Reading the interface between a nanobody and a 2Fe-2S protein

The target is a 2Fe-2S iron-sulfur cluster-binding protein from Roseobacteraceae, possibly a single domain of it. All structures and outcomes here are model-based predictions, and none has been tested in an experiment.

Target sequence: MIKITLVDADKATHELEVAAGSTLMEAARNNMIRGIDADCGGAAACGTCAMSFSSDWQHILQGRSEEEDDMLEFSVAEPEKCRLTCQIILTEEMNGLHATVETEQG

Starting nanobody: QVQLVESGGGLVRTGGSLRLSCAASGSIDEPYNTKWYRQAPGLQREWIATITSGGLPIYASSVEGRFTGSRENEETVYLYLNNLEPEDTAVYYCEVVFLRSGVSYWGQGTQVTVSS

This is the structural model for those sequences.
């Protein structure tokens, strides 16, 4: 189990214990985090699962595909700070991860 | 109404290799991630790998560098077990987690036995 902190779309902070091997989107949905949606099924086909991360975490998160980059570019205001959480698998190195739900810019 | 079949287990010597497969069939109408676990006798089930619906493999540190996961297609995922040691002896299970509904299914497991 690892501990993560998520700030939801209403700016409420949630401290969660989650299993390694799950996606960050899965963890957020299972804990009812507002602003995370799985409408596209997590295939990087929509931006409804985006969260932002501080630069400290970028070297710990998995690399992103060109498809994820393209989706973020169209979905959020600051795509370089964000990831689609369906593309992030939680690992033991991510204990203490802090992420903020990004609202869609529309 | 989804069935999972693991296969590819067996008996190998130390240093050997096996390829496990996880095949999903039935009513598959949304993308899913595939997770691999193993359980040795008397131990708790251990997560070892996740292969995303897009084919991105992520590994637990215990197996990184030796095991490789890949997605063949929407129904089948492989886990290649290389440089096996007796400590890798376990029943290996796959779980699929459907991304939209959150529903998961488990296979029955496949035995891997590594002899010295």
């Amino acid at each position: 189990m690892i501990k993560i902190t998520l700030v939801d779309a209403d700016k409420a902070t949630h401290e969660l214990e989650v299993a390694a091997g799950s996606t960050l989107m899965e963890a957020a949905r299972n804990n009812m985090i507002r602003g995370i949606d799985a409408d596209c099924g997590g295939a990087a086909a929509c931006g409804t699962c985006a969260m932002s991360f501080s630069s400290d975490w970028q070297h710990i998160l998995q690399g992103r595909s060109e498809e994820e980059d393209d989706m973020l570019e169209f979905s959020v205001a600051e795509p370089e700070k964000c990831r689609l959480t369906c593309q992030i698998i939680l690992t033991e190195e991510m204990n203490g991860l802090h992420a903020t739900v990004e609202t869609e810019q529309g | 109404q989804v069935q999972l079949v693991e296969s590819g287990g067996g008996l190998v010597r130390t240093g050997g290799s096996l390829r496990l497969s996880c095949a999903a069939s039935g009513s598959i109408d949304e993308p899913y991630n595939t997770k691999w676990y193993r359980q040795a006798p008397g131990l708790q089930r251990e997560w070892i790998a996740t292969i995303t619906s897009g084919g991105l493999p992520i590994y637990a540190s215990s197996v990184e560098g030796r095991f490789t996961g890949s997605r063949e297609n929407e129904e089948t995922v492989y886990l290649y077990l290389n440089n096996l040691e007796p400590e890798d002896t376990a029943v290996y299970y796959c779980e699929v987690v459907f991304l939209r509904s959150g529903v998961s299914y488990w296979g029955q497991g496949t035995q891997v036995t590594v002899s010295s």

Residues are numbered sequentially along each chain, not by an antibody scheme. In the starting design, the binder's K35 in CDR1 hydrogen-bonds to target S22 and forms a salt bridge with E26. Framework W47 rests on target A20 and G21. In CDR2, T50, T52 and I58 gather around target I89, while T50 also bonds to the G21 backbone and I58 touches Q62. In CDR3, L99 and R100 make backbone hydrogen bonds to target R29 and lie against G42 and G41, respectively.

Each trial mutates the reference, meaning the best design so far. Mutations are always in the binder.

What does V97R+L99Y do in CDR3? It scores below the reference. V97 only grazes target E26, and L99 lies on G42. Arginine might seem a natural partner for E26, but the model cannot place this variant with confidence. Either larger side chain could be crowding the interface.

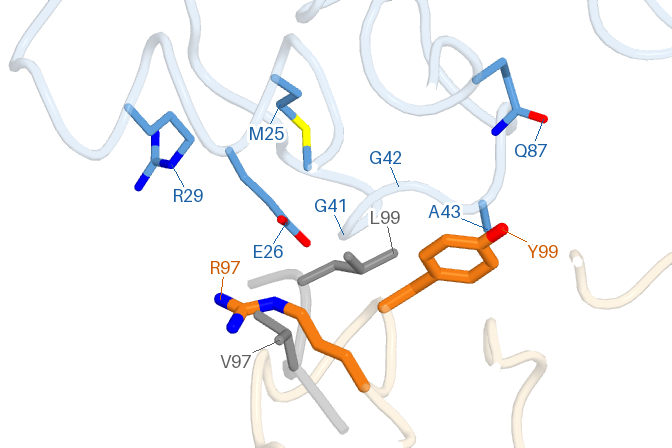
V97R and L99Y near target E26, R29 and G42, with old side chains gray, new ones orange and target residues blue, as in all close-ups. Dashes in these pictures mark polar contacts in a single prediction; some don't hold up in repeat predictions, and the text doesn't count them.

How does N33L+T50V+L99I+R100T fare, spread across all the CDRs? It is less likely to bind, by the model, and has no reliable pose. Valine lacks the hydroxyl that T50 offers the target's G21 backbone, and both CDR3 residues that hold R29 change, as does N33 near T23. The loss cannot be assigned to any one mutation.

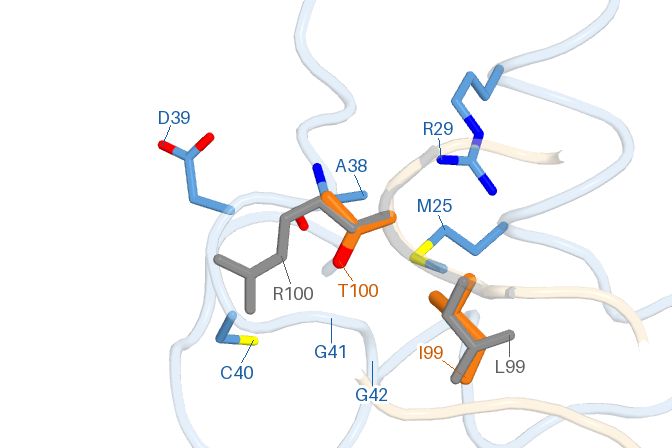
L99I and R100T, overlaid on the reference pose, near target R29, G41 and G42.

What happens with F98D alone? The variant scores below the reference, with no dependable placement. F98 hardly touches target R29, so its contacts do not explain this. The ring may instead help CDR3 keep its shape.

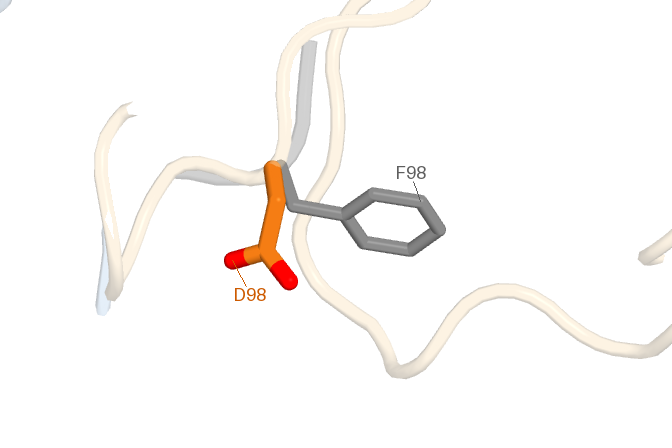
F98D, with no target residue close enough to be drawn.

What about P31S+N33D+F98I+L99I? The model finds binding less likely and settles on no clear pose. P31, N33 and F98 only brush target G41, T23 and R29, respectively, while L99 is in firm contact. Altered loop shapes are a possible cause, though no mutation is isolated.

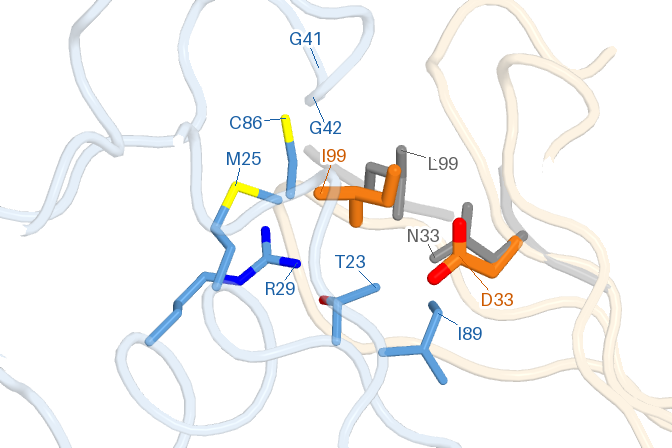
N33D and L99I, overlaid on the reference pose, near target T23, R29 and G42.

Where does T52L+S101T land? It scores above the reference and takes its place. The longer L52 keeps target I89 and reaches Q87, and the binder's W47 gains I89 and T91. In CDR3, T101 has no lasting contact and R100 leaves G41. Fuller packing around I89 is a plausible reason for the gain, though the two mutations are not separated.

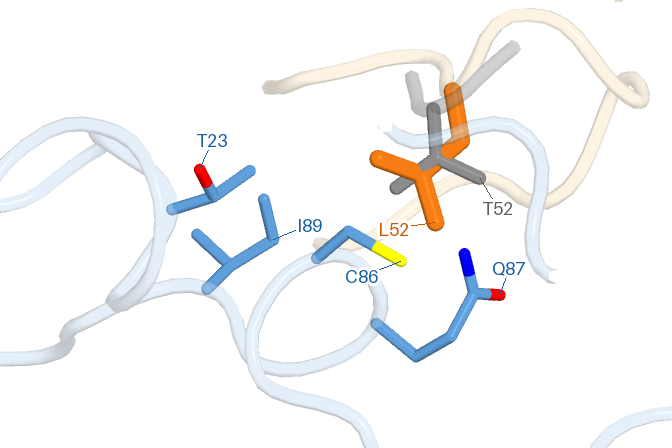
T52L beside target Q87 and I89.

What follows from L56Y in CDR2? This design is less likely to bind, by the model. Neither leucine nor tyrosine holds a steady contact here, and the binder's W47 loses target T91. In this loop, the ring appears to add bulk without finding a partner.

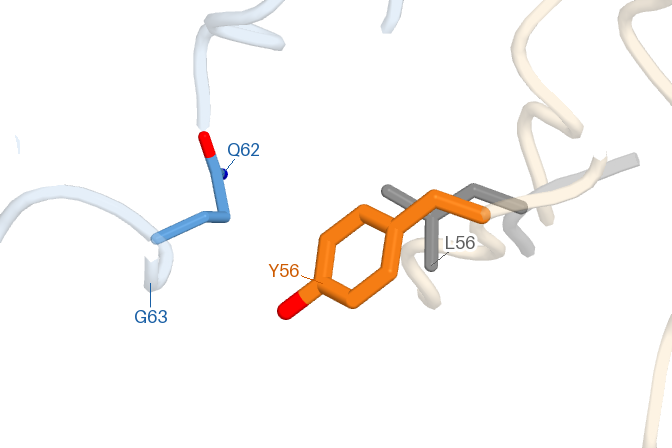
L56Y near target Q62 and G63.

How does T50S+L52Y+I58L+V97Q compare? It scores far below the reference, and its position on the target is uncertain. The CDR2 residues that enclose target I89 all change shape at once, which may spoil their fit. A contribution from V97Q, near E26, cannot be excluded.

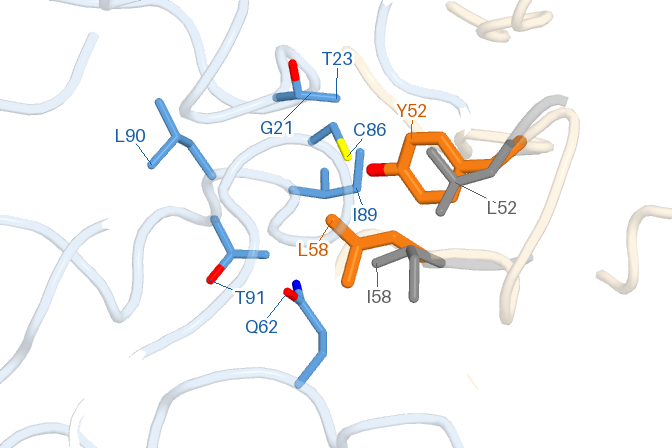
L52Y and I58L, overlaid on the reference pose, near target Q62, I89 and T91.

What does the single mutation I58E bring? The model makes it far more likely to bind, and it becomes the reference. Where I58 touched target Q62 and I89, E58 lies against I89 and T91, and the binder's W47 gives up T91. Glutamate can pack with its carbon stem while its charged end stays in water, which may suit this spot. No new hydrogen bond or salt bridge appears, so the contacts leave the size of the gain unexplained.

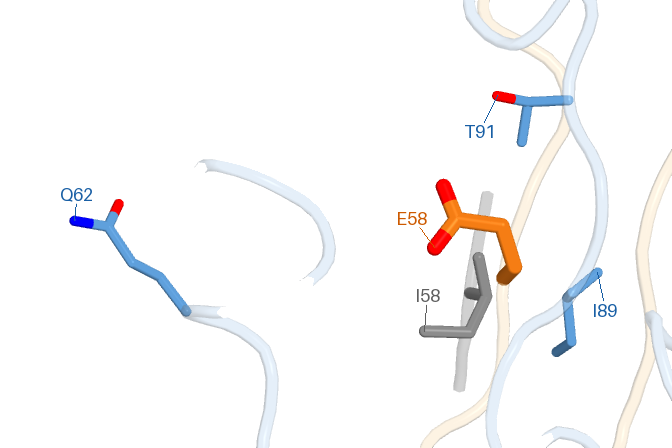
I58E with target Q62, I89 and T91.

What comes of L52T+G54L+L56Y+P57E, all in CDR2? The set scores above the reference and is carried forward. T52 keeps its packing and adds a hydrogen bond to target Q87. L54 retains the backbone bond that glycine made to Q87, and its side chain now covers E67, E68, M71 and Q87. Y56 hydrogen-bonds to S65 and E68 and leans on E68 and Q87, while E57, like the proline before it, scarcely meets I89.

Elsewhere, the binder's S53 bonds to target Q87, N33 bonds to the C86 backbone and L99 packs against C86. L56Y was unfavorable alone in an earlier reference, so its usefulness seems to depend on the surrounding loop.

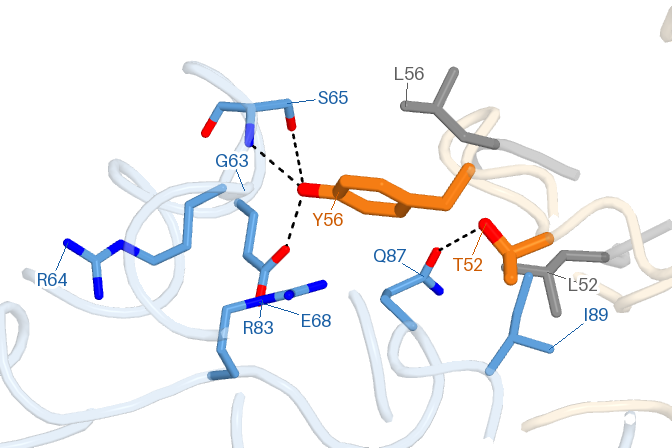
L52T and L56Y among target S65, E68, Q87 and I89.

What is the effect of L54R+Y56L+E58I+T101S? The variant falls far below the reference, without a trustworthy pose. It removes the leucine on target M71 and the tyrosine hydroxyl that bonds to S65 and E68, and it undoes the favorable I58E. Any of these could matter, whereas T101 only skims R29 and A38.

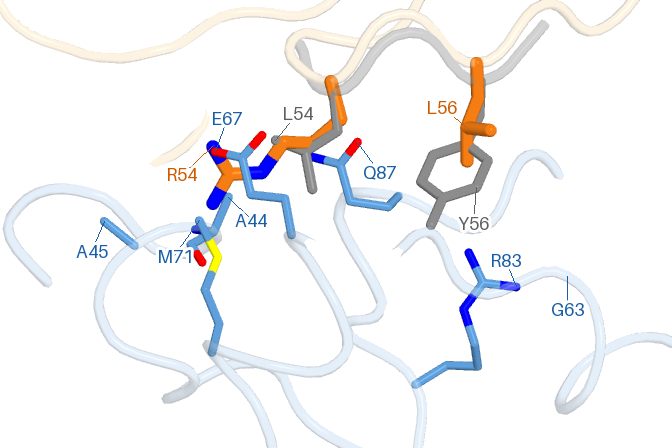
L54R and Y56L, overlaid on the reference pose, near target E67, M71 and Q87.

How does K35Y in CDR1 turn out? It scores about level with the reference, which stays. Lysine's bond to target S22 and salt bridge with E26 give way to a tyrosine hydrogen bond to E26, and the binder's V97 loses its packing there. A neutral donor apparently serves E26 about as well as a positive charge.

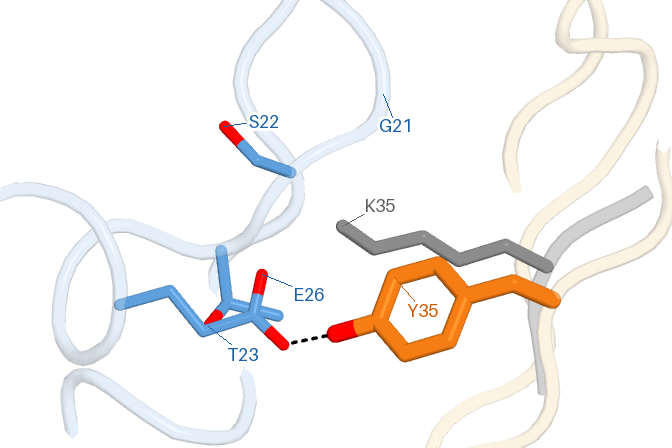
K35Y beside target S22 and E26.

What does L54R+Y56L do on its own? It is far less likely to bind, by the model, and again has no clear pose. This pair is therefore enough for a large loss even with the binder's E58 in place. Arginine might be expected to suit target E67 and E68, but any such attraction seems not to repay the loss of the L54 and Y56 side chains.

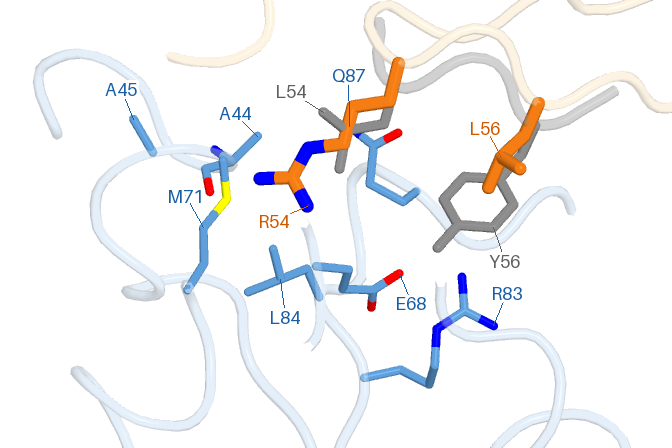
L54R and Y56L, overlaid on the reference pose, near target E68, M71 and Q87.

And L54E+E58I? This pair scores far below the reference and cannot be positioned reliably. Glutamate at 54 would face target E67 and E68 with a like charge and offer M71 a poorer nonpolar partner. Reversing I58E may also account for much of the drop.

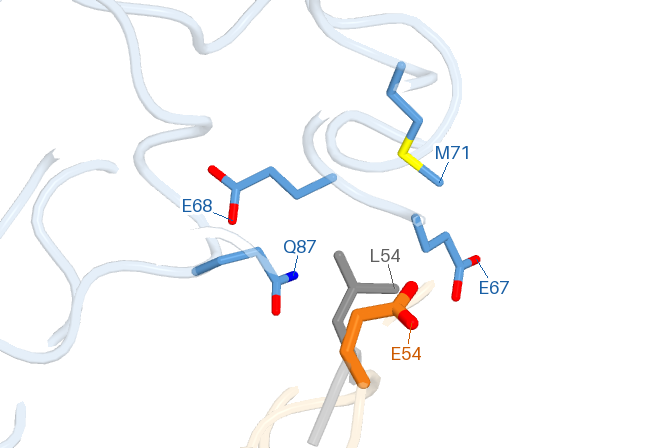
L54E, overlaid on the reference pose, near target E67, E68, M71 and Q87.

What changes with Y56F+R100E? Binding becomes less likely, by the model. F56 still packs, now against target G63, R64 and Q87, but without a hydroxyl it cannot bond to S65 or E68. E100 keeps arginine's backbone bond to R29 and contact with G41. The missing hydroxyl is the more visible cause, although the charge reversal may contribute.

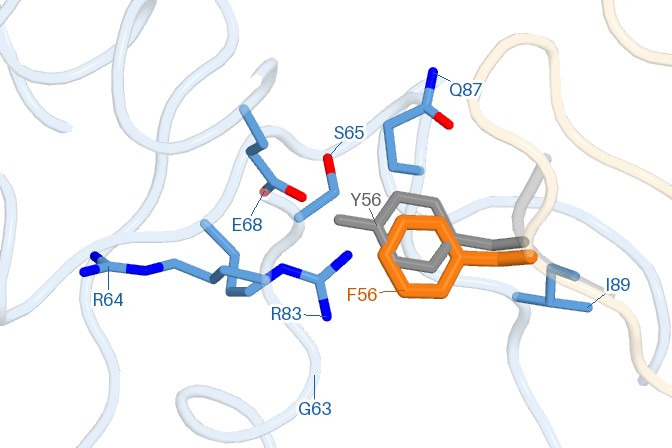
Y56F with target G63, R64, S65, E68 and Q87.

How does Y56N+G102E perform? It scores far below the reference, and no convincing pose emerges. Asparagine can hydrogen-bond, but is probably too short to replace tyrosine at target S65 and E68. G102 is only at the fringe of R29, yet losing its flexibility could also disturb CDR3.

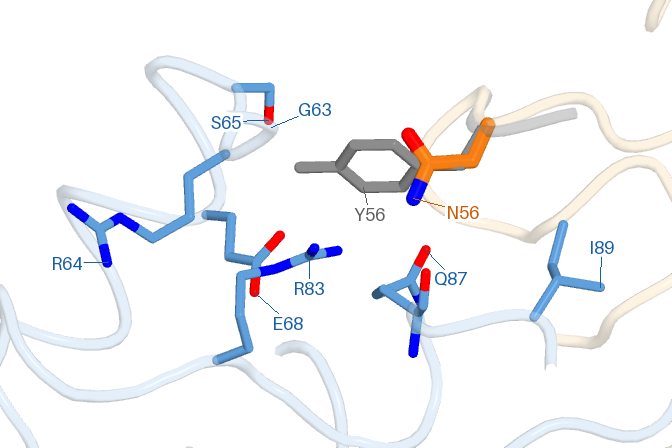
Y56N, overlaid on the reference pose, near target S65, E68 and Q87.

What does trimming CDR3 with V97A do? The design is about as likely to bind, by the model, and the reference is kept. Valine's packing on target E26 dwindles to a light touch, and the binder's K35 loses its bond to S22. Neither contact appears essential.

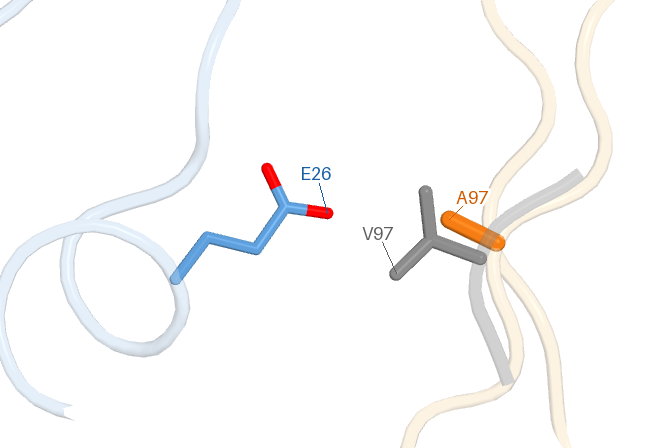
V97A next to target E26.

Where does T50L+E58L stand? It comes out far below the reference. L50 packs against target S22 and I89 but cannot make threonine's bond to the G21 backbone. The binder's K35, W47 and V97 lose their contacts with S22, A20 and E26, respectively, suggesting that the larger residue displaces its neighbors. L58 touches I89 and T91 just as glutamate did, so any cost there is not evident from its contacts.

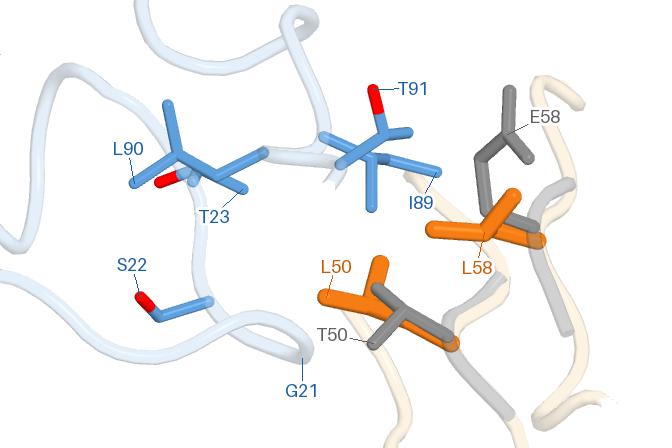
T50L and E58L near target G21, S22, I89 and T91.

What results from T52V+Y56L+E57P+R100K? The model rates it far less likely to bind. V52 preserves threonine's packing but not its bond to target Q87. L56 gives up S65, E68 and Q87, and the binder's L54 slips off E68. P57 stays marginal, and K100 trades R29 and G41 for D39. A new backbone bond from the binder's G55 to Q87 does not appear to offset the lost polar contacts.

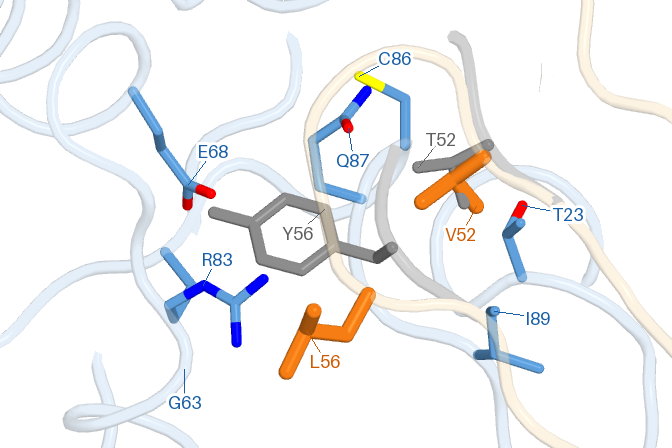
T52V and Y56L near target E68, Q87 and I89.

The best design overall is the one produced by L52T+G54L+L56Y+P57E. It differs from the start by G54L+L56Y+P57E+I58E+S101T, position 52 having returned to threonine. It scores far above the starting design, though its predicted interface is only moderately confident.

Final nanobody: QVQLVESGGGLVRTGGSLRLSCAASGSIDEPYNTKWYRQAPGLQREWIATITSLGYEEYASSVEGRFTGSRENEETVYLYLNNLEPEDTAVYYCEVVFLRTGVSYWGQGTQVTVSS

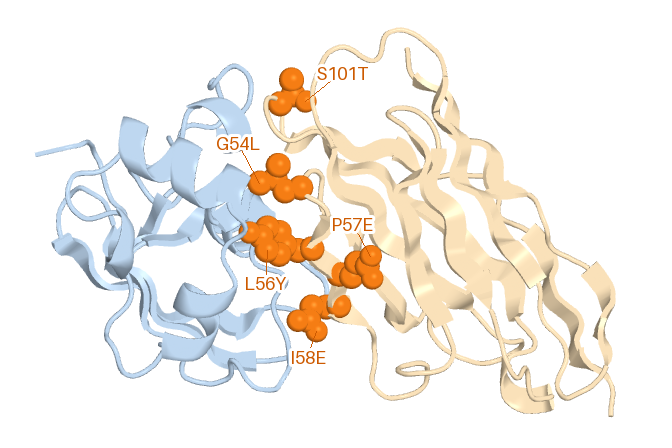
The final complex, with the target pale blue, the binder pale orange and side chains that differ from the start as orange spheres.

For this target, the predictions favor an interface led by CDR2 and centered on target Q87 and I89. They favor small hydroxyl-bearing residues at binder positions 50, 52 and 53, to bond with the G21 backbone and Q87. Leucine at 54 covers target M71 and its neighbors, and in that loop tyrosine at 56 supplies both a ring for Q87 and a hydroxyl for S65 and E68. Glutamate at 58, beside I89 and T91, is the clearest gain from a single mutation.

Around this core, the favored design keeps W47 on target A20 and G21, N33 at the C86 backbone, L99 on M25 and C86, and backbone bonds from 99 and 100 to R29. Position 35 accepts lysine or tyrosine as a donor to E26, and 97 accepts valine or alanine. The predictions disfavor aspartate at 98 and, with less certainty because these came alongside other mutations, a charge at 54, a nonpolar residue at 50, a return to one at 58, and removing tyrosine from 56 once it has its partners.